The starting design is a nanobody directed at a DUF721 domain-containing protein from Bacteroidia.

Target: MRRSNTQNLGQLLKDFVRDQRIDGKMKELEVVGHCQEMLGQTMGRYLRHISVKDGVLYLDLESSVVRSELMMLREELRARLNEKMGEEVIRKVVLR

Starting nanobody: QVQLVESGGGLVQAGGSLRLSCVVSGSISSNNIHGWYRQAPGKQRELVAAIVGDDLEQYVDSVKGRFTISKDNAKKTVYLQMNSLKPEDTADYFCNLLLIDDPITLVWGQGTQVTVSS

This is the structural model for those sequences.
Amino acid sequence: MRRSNTQNLGQLLKDFVRDQRIDGKMKELEVVGHCQEMLGQTMGRYLRHISVKDGVLYLDLESSVVRSELMMLREELRARLNEKMGEEVIRKVVLR
Amino acid sequence: QVQLVESGGGLVQAGGSLRLSCVVSGSISSNNIHGWYRQAPGKQRELVAAIVGDDLEQYVDSVKGRFTISKDNAKKTVYLQMNSLKPEDTADYFCNLLLIDDPITLVWGQGTQVTVSS
């Protein structure tokens, strides 16, 4: 039996990657975690899906107002996520 | 497209019990993590419990022995059984699902409120 001090999604993902031998998806999992941490506190009620495929971040938002506001910040979000990763992982942000 | 819907929240006296349900619509891969999170007013959303695939359960220390995460694959439902509830368990409870697939996808439900009166 293992006690866990998992505090947030980021730590859970790191533990999962280690346990499931999915190292090839590590950067994508990590950036999903960063995105959730950045957006979840302020617009988490509207953020239903975060997806990453081939360097593209897809965000599904339930509010057209929130989507419009985030549209104006897409490049800032991309830049901040890549800064947290230390490399260019996300090349494009798509709001759906 | 995968969607999650929580239910089962409500008002309960301290010491009471509630069972939260999270129904998954859509097709999901077996390589997944379901989690329950909660957010009290003025606080950040925090992990409460998670189940990796069908086997590995994890809990935050404050709920160990009181809360149990489980899943019913036939009903595509994840549960949080909450026993011995305390006022500090009062929060909005959210389920999520991380699909380790192509694409990697994190899905959230809309939440269900749990209020525990003293």

All structures and effects on binding here are a model's predictions, plausible but unmeasured. Residues are numbered sequentially along each chain, without an antibody numbering scheme.

The nanobody grips mainly through CDR3 and the framework just after it. Its I104, L106 and W108 form backbone hydrogen bonds with the target's V52, I50 and R48, pairing with the edge of a strand. Side chains from the same stretch rest against a target helix bearing K25, E28, L29, V32 and Q36.

Round 1 makes the substitution V52→R in the binder's CDR2, where the valine has no steady target contact. The variant underperforms the starting design in silico and is dropped. The model finds no confident pose for it, perhaps because a long, charged side chain is hard to accommodate here.

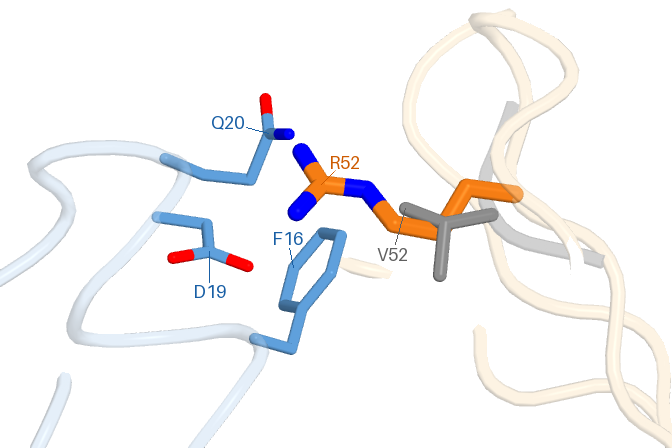
V52→R laid onto the earlier pose near the target's F16, D19 and Q20, with the old side chain gray, the new one orange and target residues blue. Throughout, dashed lines are the polar contacts of just the one model drawn; the text counts only contacts that most of the models share.

Round 2 pairs V52→A with I100→V in CDR3, where the isoleucine rests on the target's L29. By the model, this design is far more likely to bind, and both substitutions are kept. A52 meets the target's L12 and F16, V100 touches I22, K25 and L29, and the binder's I33 now reaches L13. Smaller side chains may let the two surfaces settle closer, although the credit cannot be divided between them.

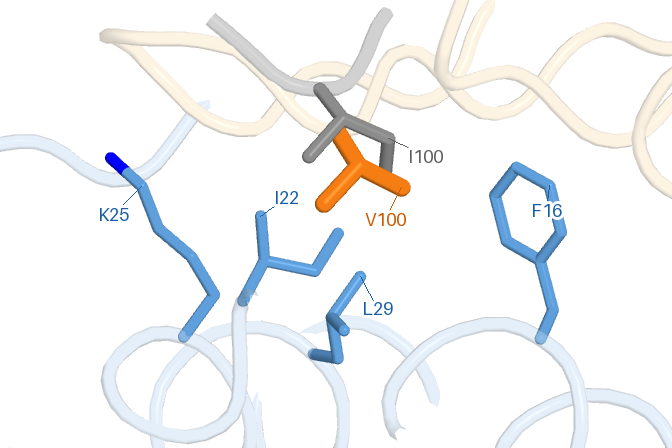
I100→V with the target's F16, I22, K25 and L29.

Round 3 tries I104→V. This CDR3 isoleucine lies against the target's K25, E28 and L29 while its backbone pairs with V52. The variant outperforms the best design so far in silico and replaces it. Valine keeps all those contacts. The binder's D92 and D102 gain salt bridges to the target's R45 and K25, while D101 loses a hydrogen bond to K25. Valine suits a strand as isoleucine does, and its smaller size may ease the fit.

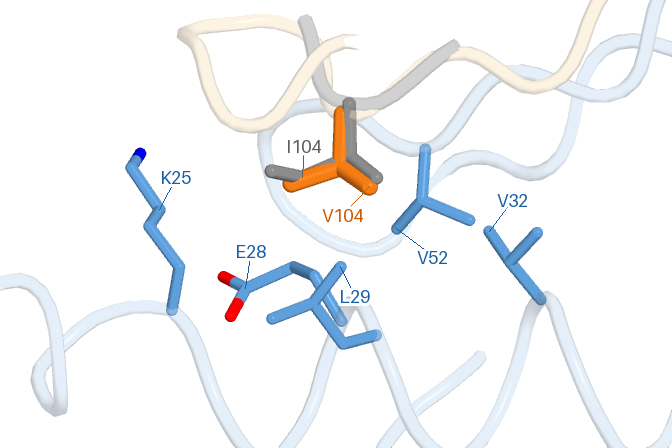
I104→V among the target's K25, E28, L29, V32 and V52.

Round 4 shortens a CDR3 side chain with L106→A. The leucine nestles among the target's V32, Q36 and I50. The model rates the variant less likely to bind, so leucine stays. Alanine preserves the backbone pairing and touches Q36, but loses side-chain contact with V32 and I50, probably leaving a hydrophobic hollow unfilled.

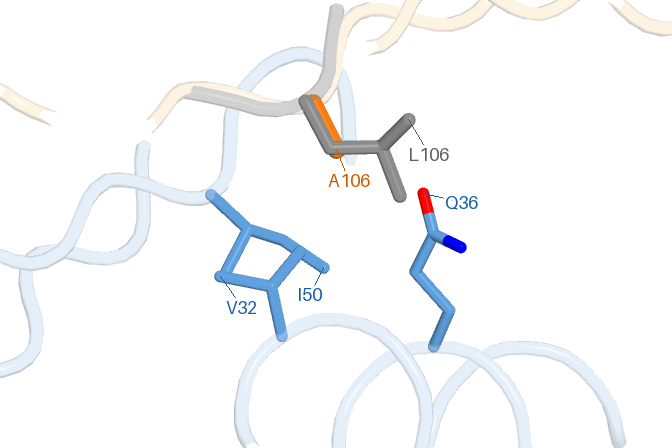
L106→A with the target's V32, Q36 and I50.

In round 5, L56→T replaces a CDR2 leucine that only grazes the target's L12, F16 and D19. Performance in silico is essentially unchanged, and the substitution is not adopted. Threonine just brushes F16. Neighbouring CDR2 residues gain contacts while the binder's I33 loses the target's L13, changes that may cancel out.

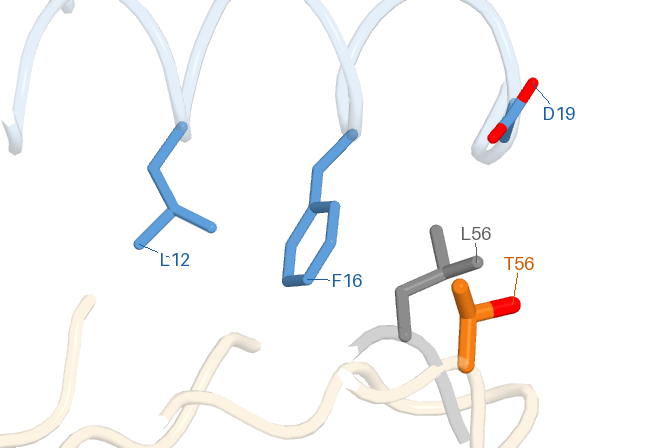
L56→T near the target's L12, F16 and D19.

Round 6 alters CDR1 with N31→L and N32→S. The first asparagine rests on the target's I22, and the second skims F16. The pair underperforms in silico and is set aside. L31 adds contact with the target's Q20 and S32 still skims F16, but the salt bridges to R45 and K25 disappear. The local contacts do not explain the decline.

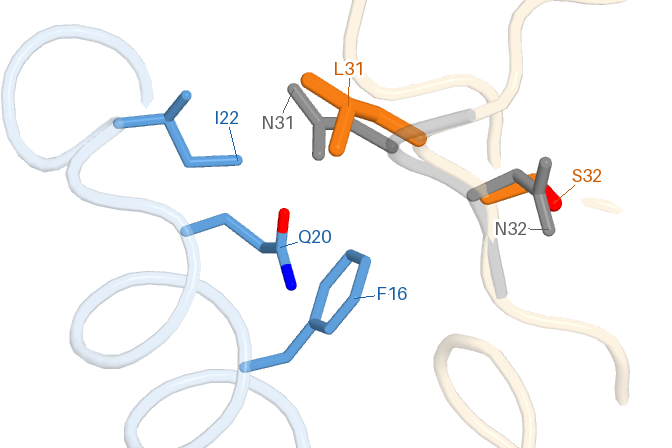
N31→L and N32→S with the target's F16, Q20 and I22.

Round 7 combines N31→L, again at the contact with the target's I22, with Q58→F in CDR2, where glutamine lies on the target's L12. Binding is far less likely, by the model, and neither is kept. L31 spreads over the target's F16, Q20 and I22, and F58 touches N8 and L12. Meanwhile the binder's D102 and V104 lose contact with K25. Added bulk on these loops may disturb the seating of CDR3.

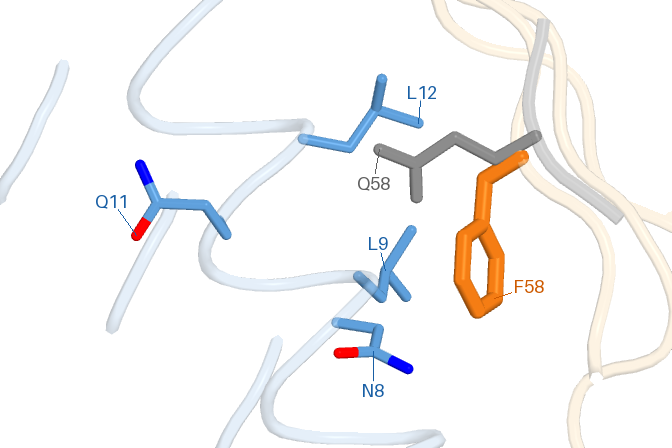
Q58→F with the target's N8, L9, Q11 and L12.

Round 8 tests N32→M alone, at the asparagine that skims the target's F16. It underperforms the best design so far in silico and is discarded. Methionine makes no better contact, and the binder's Q58 loses its hold on the target's L12. Asparagine may help shape CDR1, though the contacts do not establish this.

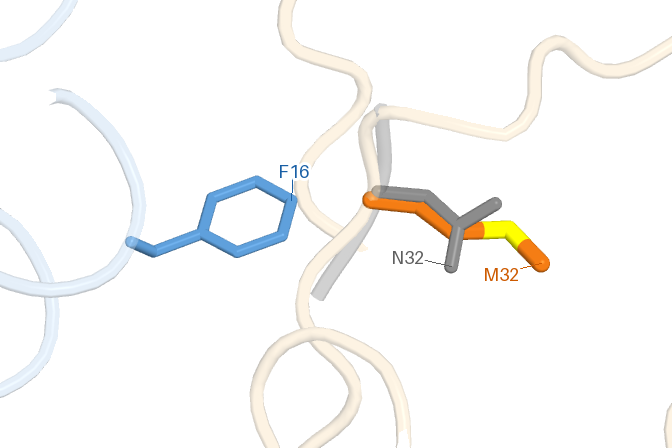
N32→M beside the target's F16.

Round 9 introduces L106→F, replacing the leucine held by the target's V32, Q36 and I50. The model makes this variant much less likely to bind, and leucine is retained. The ring touches V32 and Q36 but no longer sits against I50, and the binder's W108 loses its hydrogen bond to Q36. Taken with the alanine result, this suggests a hollow that fits leucine's size and shape closely.

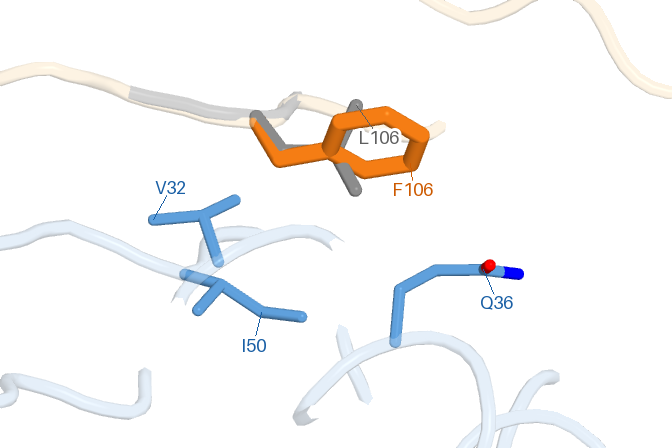
L106→F with the target's V32, Q36 and I50.

Round 10 brings P103→K to CDR3, where proline leans on the target's S51 and K53. The variant underperforms by a wide margin in silico and is not carried forward. The pose shifts, lysine finds no steady partner, and the binder's V100 loses the target's L29. Proline probably holds the loop in shape ahead of the strand pairing, and a positive charge may also be unwelcome near K53.

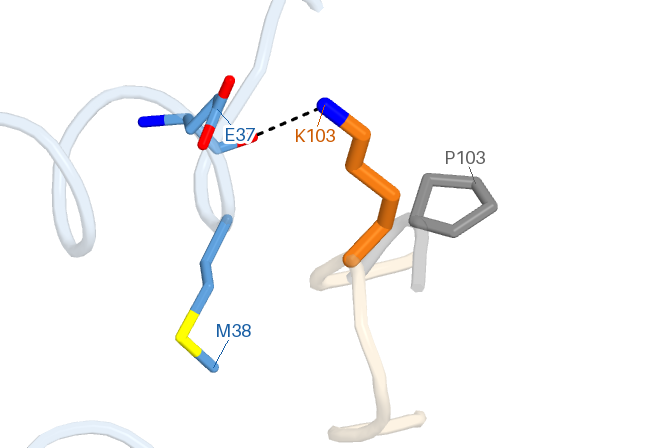
P103→K, with the old binder laid onto the new pose, and the target's E37 and M38.

Round 11 makes S30→E in CDR1 and V107→I in CDR3. The serine has no steady contact, and the valine rests on the target's H49. By the model, binding is about as likely as before, so the best design so far stands. E30 merely brushes the target's F16 and I107 keeps the H49 contact, consistent with a largely undisturbed interface.

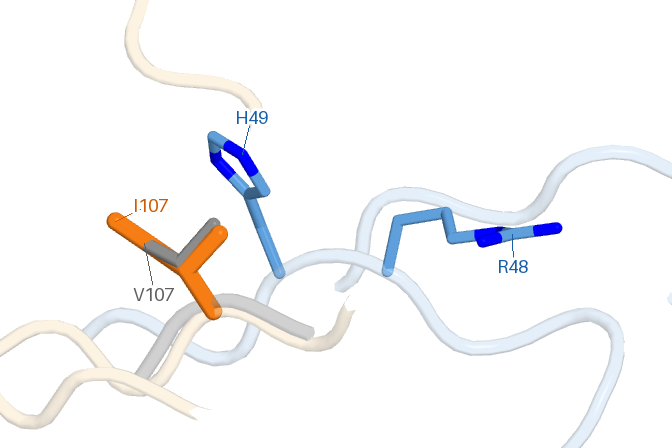
V107→I with the target's R48 and H49.

Round 12 joins N32→V with P103→L, changing the light contact with the target's F16 and the proline against its S51 and K53. The result underperforms heavily in silico and is dropped. V32 of the binder still only skims F16, while L103 touches the target's S51, V52, K53 and Y58. The salt bridges to R45 and K25 are lost. Broader contact may not make up for proline's rigidity, although the change at position 32 could contribute too.

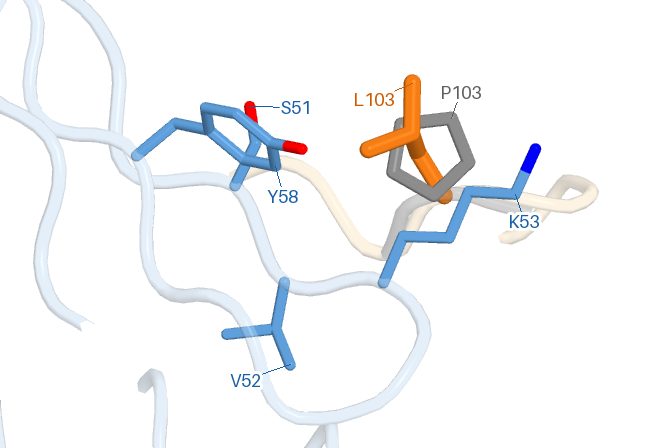
P103→L with the target's S51, V52, K53 and Y58.

Round 13 changes CDR2 with G53→S and D54→N. The glycine grazes the target's F16, and the aspartate has no steady contact. This design is more likely to bind, by the model, and becomes the best design so far. S53 still grazes F16, but N54 settles on F16 and Q20. The binder's N31 gains a hydrogen bond to Q20, and its L47 meets the target's L9. Removing a negative charge may ease the approach to a helix carrying D15 and D19, though neither substitution is tested alone. The salt bridges to R45 and K25 vanish here too, so they appear dispensable.

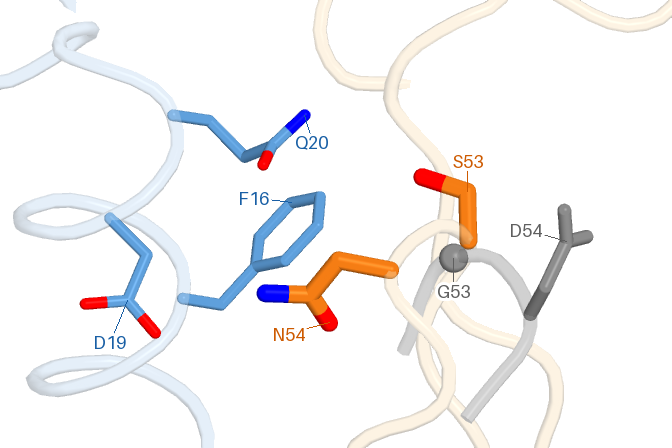
G53→S and D54→N, with the old binder laid onto the new pose, and the target's F16, D19 and Q20.

Round 14 applies V104→W and T105→I in CDR3. The valine contacts the target's K25, E28 and L29, and the threonine hydrogen-bonds to S51. The variant underperforms in silico, and both original residues remain. It adopts a different pose, with W104 against the target's M38, L39, L73 and L77, and I105 glancing off T42. Tryptophan is probably too large for the original site, and isoleucine cannot supply threonine's side-chain hydrogen bond.

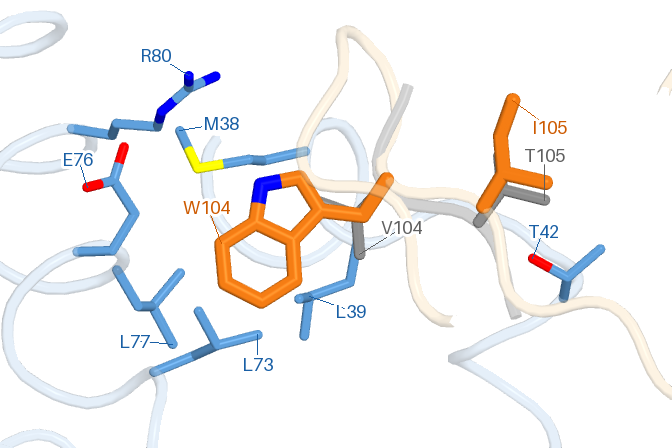
V104→W and T105→I, with the old binder laid onto the new pose, and the target's M38, L39, T42, L73 and L77.

Round 15 tries I33→M in CDR1 with N54→Y in CDR2. The isoleucine rests on the target's L13 and F16, and the asparagine on F16 and Q20. The model finds binding much less likely, and the pair is rejected. M33 touches the target's L12 instead, Y54 has no steady contact, and the binder's N31 loses F16 and Q20. Either replacement may spoil the close fit around F16.

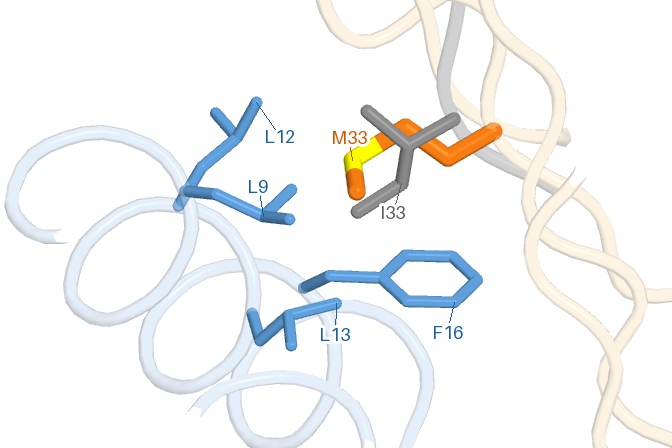
I33→M with the target's L9, L12, L13 and F16.

Round 16 combines V104→K with V107→Y, replacing the valine against the target's K25, E28 and L29 and the one on H49. It greatly underperforms the best design so far in silico and is not kept. No confident pose emerges. Lysine would crowd a charge into a snug site beside K25, but the bulky tyrosine may share responsibility.

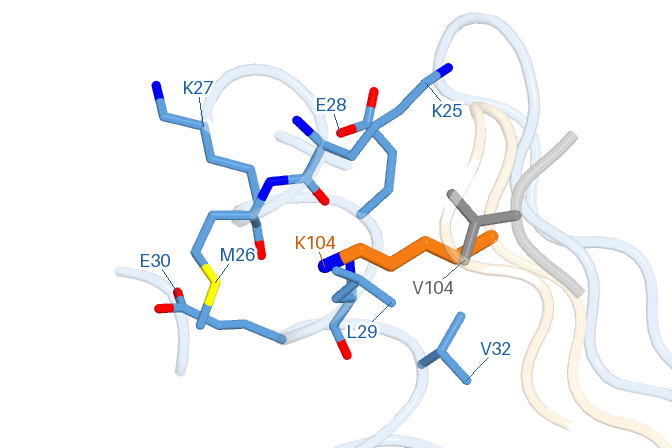
V104→K laid onto the earlier pose, with target residues including K25, E28, L29 and V32.

The best design overall comes from round 13 and carries V52→A, G53→S, D54→N, I100→V and I104→V. It has a confidently predicted interface and far outperforms the starting design in silico.

Final nanobody: QVQLVESGGGLVQAGGSLRLSCVVSGSISSNNIHGWYRQAPGKQRELVAAIASNDLEQYVDSVKGRFTISKDNAKKTVYLQMNSLKPEDTADYFCNLLLVDDPVTLVWGQGTQVTVSS

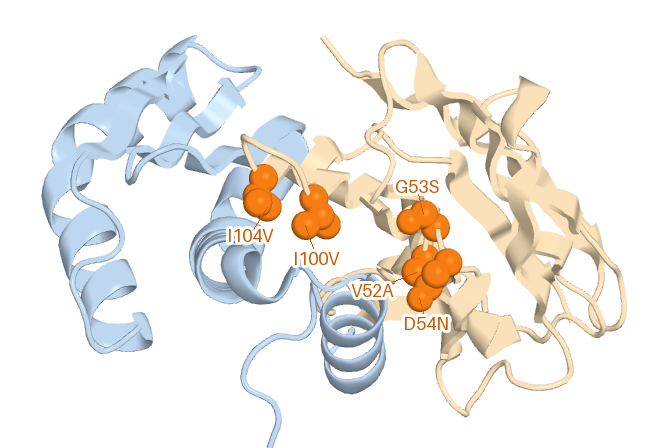
The final complex, with the target pale blue, the binder pale orange and side chains that differ from the start as orange spheres.

For this target, the predictions favor a binder that pairs its backbone with the strand from R48 to V52 and fills the adjoining surface with modest hydrophobic side chains. That means valines at binder positions 100 and 104 against the target's K25 and L29, and leucine at 106 between its V32 and I50. The binder's P103 appears to shape the loop, while T105 and W108 hydrogen-bond to the target's S51 and Q36.

Around the target's F16 and Q20, the predictions favor a small residue at binder position 52, isoleucine at 33, and neutral, polar asparagines at 31 and 54, with N32 left in place. They argue against long positive side chains at 52, 103 or 104, against replacing the proline, and against enlarging 104 or resizing 106. Extra bulk that touches more of the target is no advantage in itself, and the favored designs fit closely while keeping the strand pairing intact.